The target was a MoaD/ThiS family protein from Candidatus Thiodiazotropha endoloripes.

Target sequence: MGYQRQASEHQNRSIKLFYFAWLANKTGKQSEEIELPQSVTTIAELLKLLSMRRPEIAPVFDEALLRPIVNKQFAELFTHLDHGDEVALVPNQPTPPATADI

Starting nanobody, numbered sequentially along the chain: QVQLVESGGGLVQAGGSLRLSCGASGTTDGIIIMGWYRQASGKQRELVASILGDVSTMYADSVKGRFTISRDNAKNTVYLQMNSLKPEDTAVYYCKADSLYGGERYDYWGQGTQVTVSS

Backbone model:
Amino acid sequence: MGYQRQASEHQNRSIKLFYFAWLANKTGKQSEEIELPQSVTTIAELLKLLSMRRPEIAPVFDEALLRPIVNKQFAELFTHLDHGDEVALVPNQPTPPATADI
Amino acid sequence: QVQLVESGGGLVQAGGSLRLSCGASGTTDGIIIMGWYRQASGKQRELVASILGDVSTMYADSVKGRFTISRDNAKNTVYLQMNSLKPEDTAVYYCKADSLYGGERYDYWGQGTQVTVSS
């Protein structure tokens, strides 16, 4: 299979992702722009993508620990993501998860 | 730009209560989280309580059951009701606003208000 899609077709879906509270410290970023793979269309799928890209901190992207906000509205795990969306991830616990604890 | 003004600090005996207030002014439409941090002498600043929107709250374990954060309907003022105060609650308390405005993240801090709990 030698076919390649043109990069411009896949670069049309990007979002701006914002990290709040201890999540900013854990990721080392306050924000980043992310190009979404075709397979990533929801918040739940975005969190899985982030976990896969940053396996060393994957537990911080647990959907039970985060409250998503899309374009300044509270969102659900099934909320659809479109090009240009502003996605905020806000921890719902005061401290990050323990990765090696009891 | 956002300005935060705290009030309500002071001296109180152990077991007493205080209510802190923090009013936000300026471009407040972008504020996502408001909260209270505290810094005791010689220690690092720590989260005490925060509120996302006007209903979703978080508390440090050391204050759960004693402190209550709330935000008014205008979402420009946040309160910290502090009950059953202990000497270890002595600190400078800072209001913080975490905002997202114009596609950018901004953090704003108040000047701080001293809370002193005597035994």

All structures and binding outcomes here were computed, not measured in experiments.

## Variant 1: L52K

The CDR2 mutation L52K was predicted to weaken binding severely. The leucine had rested against target R67, I69, F74 and V90, whereas with lysine the complex could not be modelled reliably. A positive charge was probably unwelcome on a largely hydrophobic patch next to an arginine. The starting design remained the parent sequence.

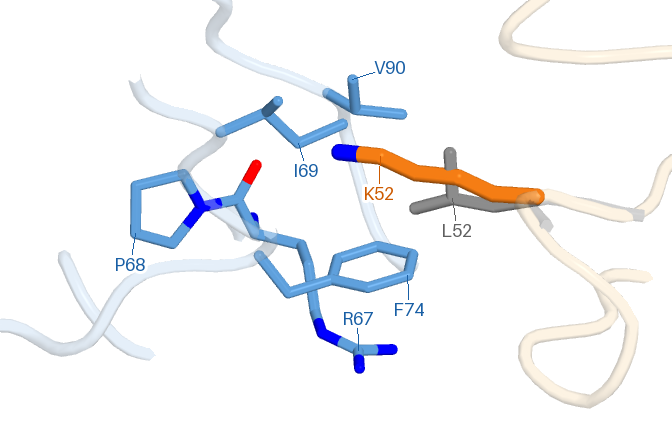
L52K overlaid on the parent's pose, with the old side chain in gray, the new one in orange and target R67, I69, F74 and V90 in blue. These views use one predicted model apiece and draw its polar contacts as dashes; the discussion ignores those that don't recur across predictions.

## Variant 2: L100I

In CDR3, L100I came out ahead in the prediction and was carried forward. The leucine had contacted target F18 and made a backbone hydrogen bond to target K72. Isoleucine kept both and also reached target F20. Moving the side chain's branch closer to the backbone apparently gave a better fit against the two aromatic rings.

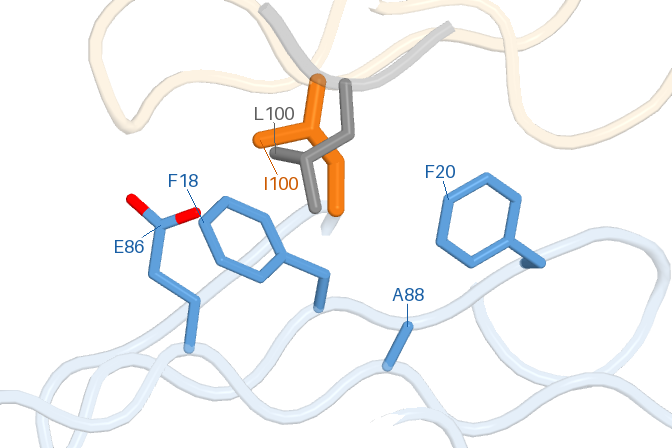
L100I beside target F18, F20, E86 and A88.

## Variant 3: I100D

The predicted effect of I100D was strongly negative, so isoleucine stayed. Where I100 had covered target F18 and F20, the aspartate variant gave no trustworthy binding pose. A carboxylate is costly to strip of water, and two phenyl rings would likely offer it little in return.

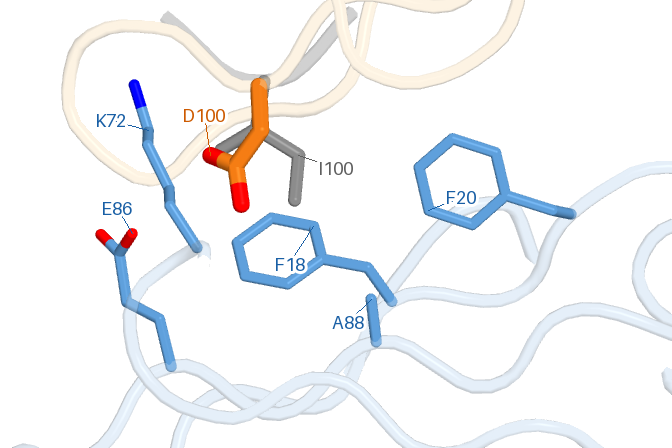
I100D superimposed on the parent's pose, near target F18, F20, K72 and E86.

## Variant 4: M58V

M58V, in CDR2, was predicted to be beneficial and joined L100I in the parent sequence. Methionine and valine both lay against the target loop at N92, Q93 and P94, so the contacts alone did not explain the gain. Possibly the compact valine covered the same surface while giving up less flexibility on binding.

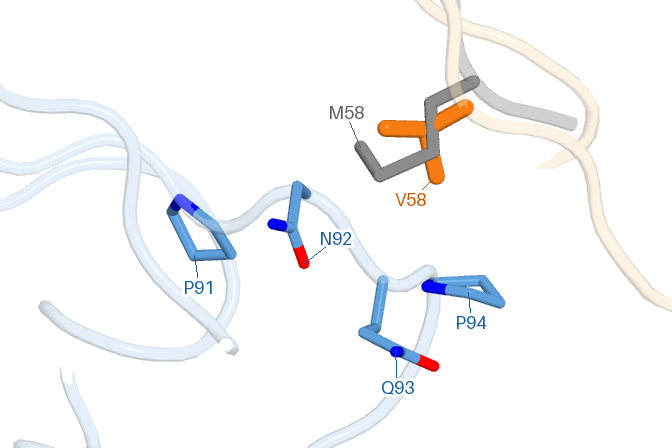
M58V beside target P91, N92, Q93 and P94.

## Variant 5: S56Y

Also in CDR2, S56Y came out far behind in the prediction and was dropped. The serine had hydrogen-bonded to target R67. Tyrosine leaned on R67 and on target N92 but no longer made that bond. The added surface seemed a poor trade for the polar interaction, and the ring's bulk may also have been hard to accommodate.

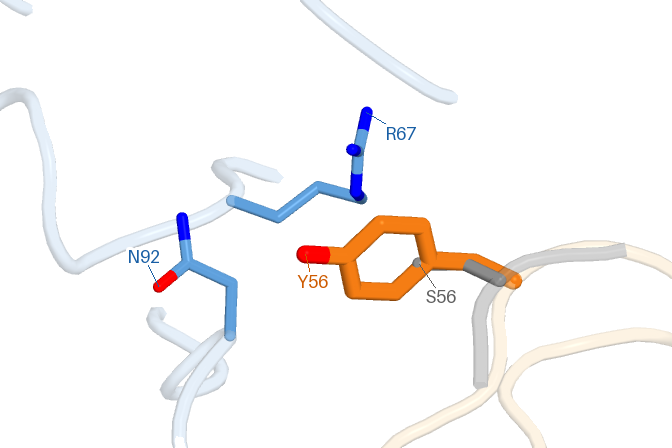
S56Y with target R67 and N92.

## Variant 6: R105L

The CDR3 mutation R105L was expected to hurt binding badly and was not kept. Arginine had stretched across target F18, F20 and Q30 while hydrogen-bonding to the backbone of target Y19. Leucine preserved the packing but had no polar group for the bond, and binder I32 also lost touch with target F20. Hydrophobic contact alone appeared insufficient here.

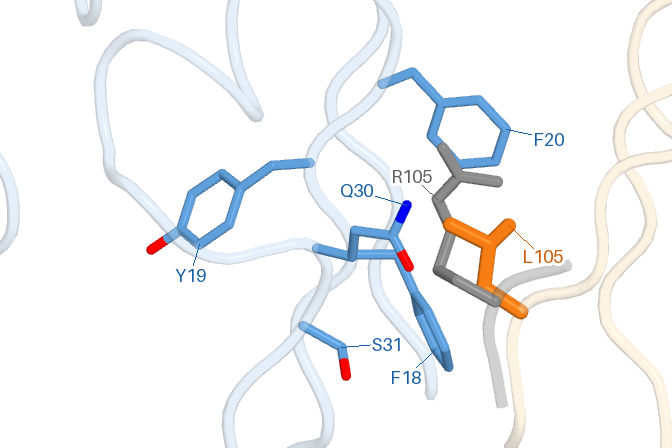
R105L near target F18, Y19, F20 and Q30.

## Variant 7: R105Q

R105Q was predicted to be roughly neutral, and the parent sequence kept its arginine. Glutamine reproduced both the packing against target F18, F20 and Q30 and the bond to the Y19 backbone. Elsewhere, binder S56 picked up a backbone hydrogen bond to target R67 and a contact with target F74. Set beside the leucine result, this suggested that hydrogen bonding mattered more at position 105 than positive charge.

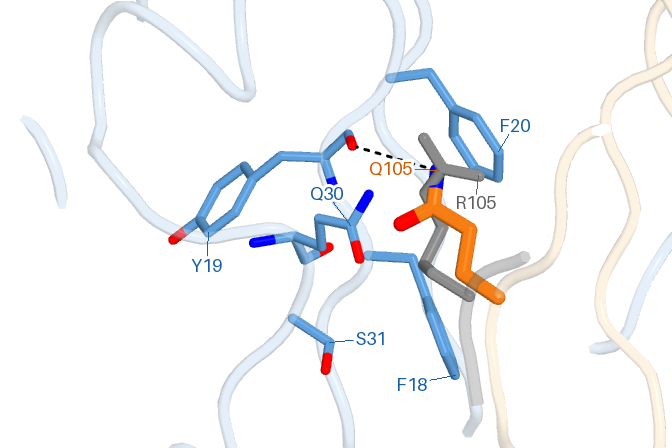
R105Q near target F18, Y19, F20 and Q30.

## Variant 8: R105E

R105E was predicted to be highly deleterious, leaving the parent sequence unchanged. Glutamate still met target F18 and F20 but lost the contact with Q30 and the bond to the Y19 backbone. Although close to glutamine in shape, charged glutamate cannot donate a hydrogen bond from its side chain. A need for a donor would account for all the residues tried here.

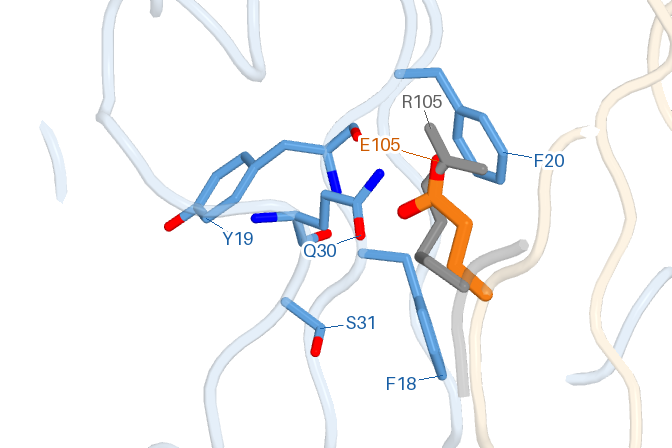
R105E near target F18, Y19, F20 and Q30.

## Variant 9: L52W

Back in CDR2, L52W had a large negative predicted effect, and leucine was retained. Tryptophan held on to target R67 and V90 and reached N92, but it gave up I69 and F74. The indole was probably too large to settle where leucine had. Together with L52K, this implied that size counted here as well as hydrophobicity.

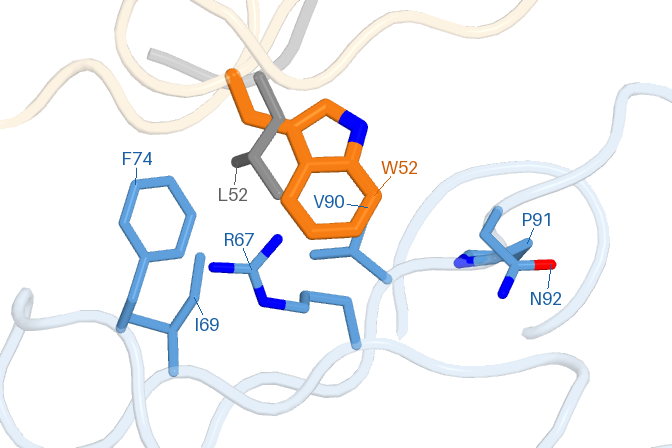
L52W among target R67, I69, F74, V90 and N92.

## Variant 10: D29W

In CDR1, D29W came out behind in the prediction and was set aside. The aspartate had only grazed target K72, and tryptophan found no consistent partner on the target. Such sparse contacts explained little, though a weak attraction between the acid and the lysine may have been lost.

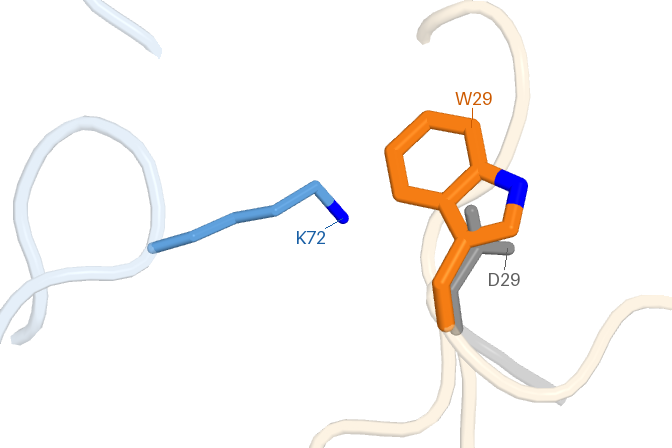
D29W with target K72.

## Variant 11: V58A

V58A was predicted to weaken binding greatly, so valine stayed. Instead of lying along target N92, Q93 and P94, alanine merely brushed N92. A lone methyl group was presumably too short to fill the space against this loop.

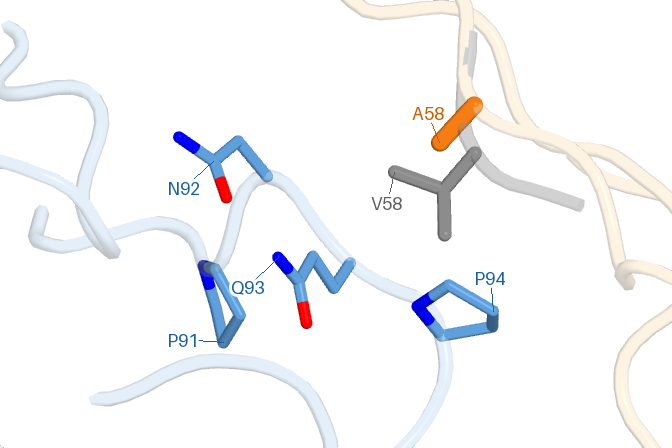
V58A beside target P91, N92, Q93 and P94.

## Variant 12: V58W

At the same position, V58W fell far behind the parent sequence in the prediction and was discarded. No dependable model of the complex emerged, so the tryptophan's contacts were unknown. Its rigid double ring may have crowded the target loop that valine had fitted against.

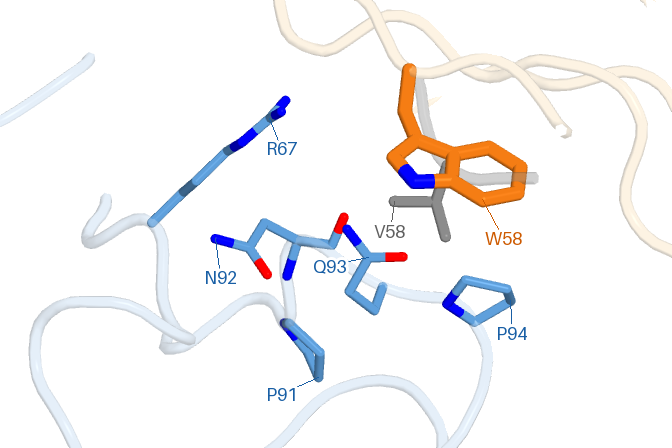
V58W placed on the parent's pose, with target R67 and P91 through P94.

## Variant 13: V58Y

V58Y was expected to hurt binding, and valine again stayed. Of valine's target partners, tyrosine kept only P94, while binder L52 lost its contact with target I69. The predicted penalty was smaller than for tryptophan, but this ring too seemed to fit the loop poorly and to unsettle neighbouring CDR2 packing.

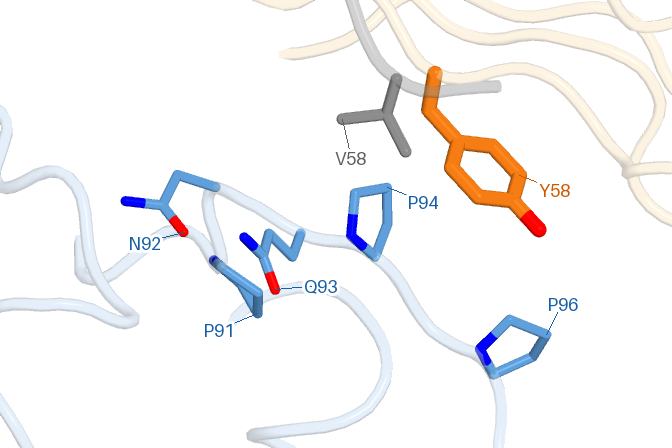
V58Y beside target N92, Q93, P94 and P96.

## Variant 14: D98V

For the CDR3 mutation D98V, the predicted effect was sharply negative, and it was not adopted. The aspartate had sat against target F20, but the valine variant could not be placed on the target with confidence. An aromatic neighbour evidently did not guarantee that a hydrophobic residue would suit. Either the lost polarity or the branching near the backbone could have been responsible.

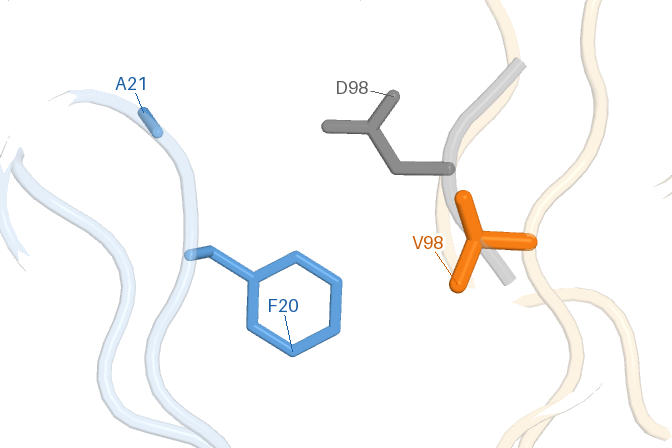
D98V overlaid on the parent's pose, near target F20 and A21.

## Variant 15: D98E

D98E was predicted to strengthen binding greatly and entered the parent sequence. Glutamate maintained the contact with target F20 and added a hydrogen bond to the backbone of target A21. Since the charge was unchanged, the likely explanation was reach: an extra methylene brought the carboxylate within range of the backbone amide.

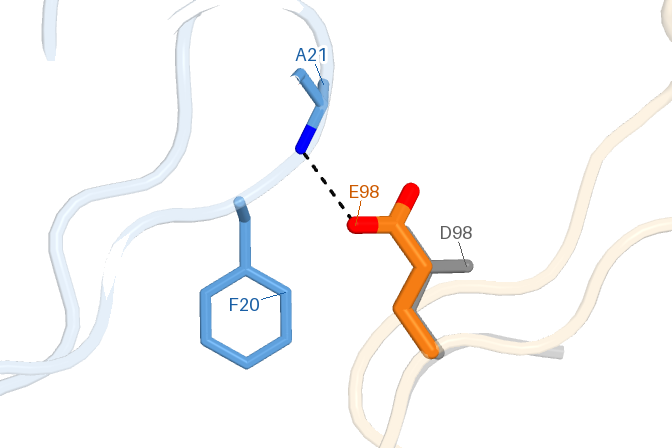
D98E with target F20 and A21.

## Variant 16: E98I

E98I was predicted to be severely deleterious, so glutamate was kept. As with valine, no reliable pose was found. Isoleucine might in principle have touched target F20, but its side chain could not replace the bond to A21. Both results pointed to a site that preferred an acidic hydrogen-bond acceptor to a branched hydrocarbon.

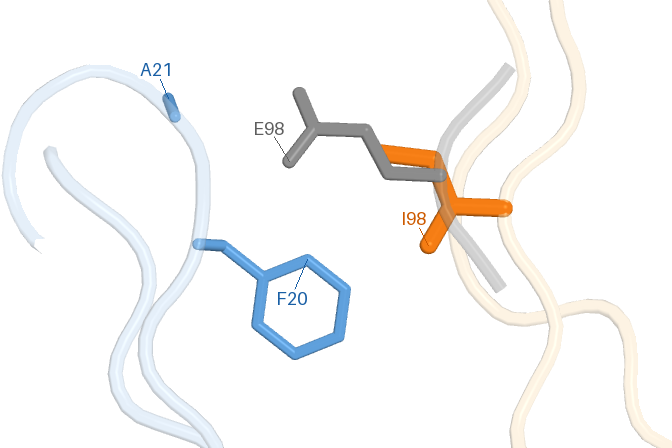
E98I superimposed on the parent's pose, near target F20 and A21.

## The final design and the target's preferences

The best design combined M58V, D98E and L100I. It came out far ahead of the starting nanobody in the prediction, with a confidently modelled interface.

Final sequence: QVQLVESGGGLVQAGGSLRLSCGASGTTDGIIIMGWYRQASGKQRELVASILGDVSTVYADSVKGRFTISRDNAKNTVYLQMNSLKPEDTAVYYCKAESIYGGERYDYWGQGTQVTVSS

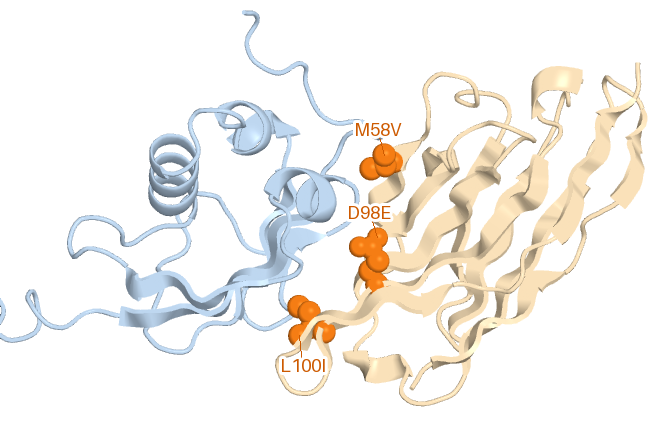
The whole final complex, with the target in pale blue, the binder in pale orange and the side chains that differ from the start as orange spheres.

The predictions favored aliphatic side chains of moderate size over the target's hydrophobic strand residues. Binder I32, I33 and I100 gathered around target F20, with I100 also covering F18, while binder L52 fitted against target R67, I69, F74 and V90. Against the target's N92 to P94 loop, valine was the best residue tried at binder position 58, with framework L47 also resting on P94.

Around this packing, the predictions favored polar side chains able to reach specific partners: glutamate at binder position 98 for the target's A21 backbone, a donor such as arginine or glutamine at 105 for its Y19 backbone, and the small serine at 56 for its R67. Binder E104 also formed a salt bridge with target K16, and binder G103 and D107 hydrogen-bonded to target K16 and Q30 respectively, though these positions were never varied.

The changes to avoid, according to the predictions, were a charge at binder positions 52 or 100, bulky aromatics at 29, 52, 56 or 58, trimming 58 to alanine, branched hydrophobic residues at 98, and side chains at 105 that could not donate a hydrogen bond.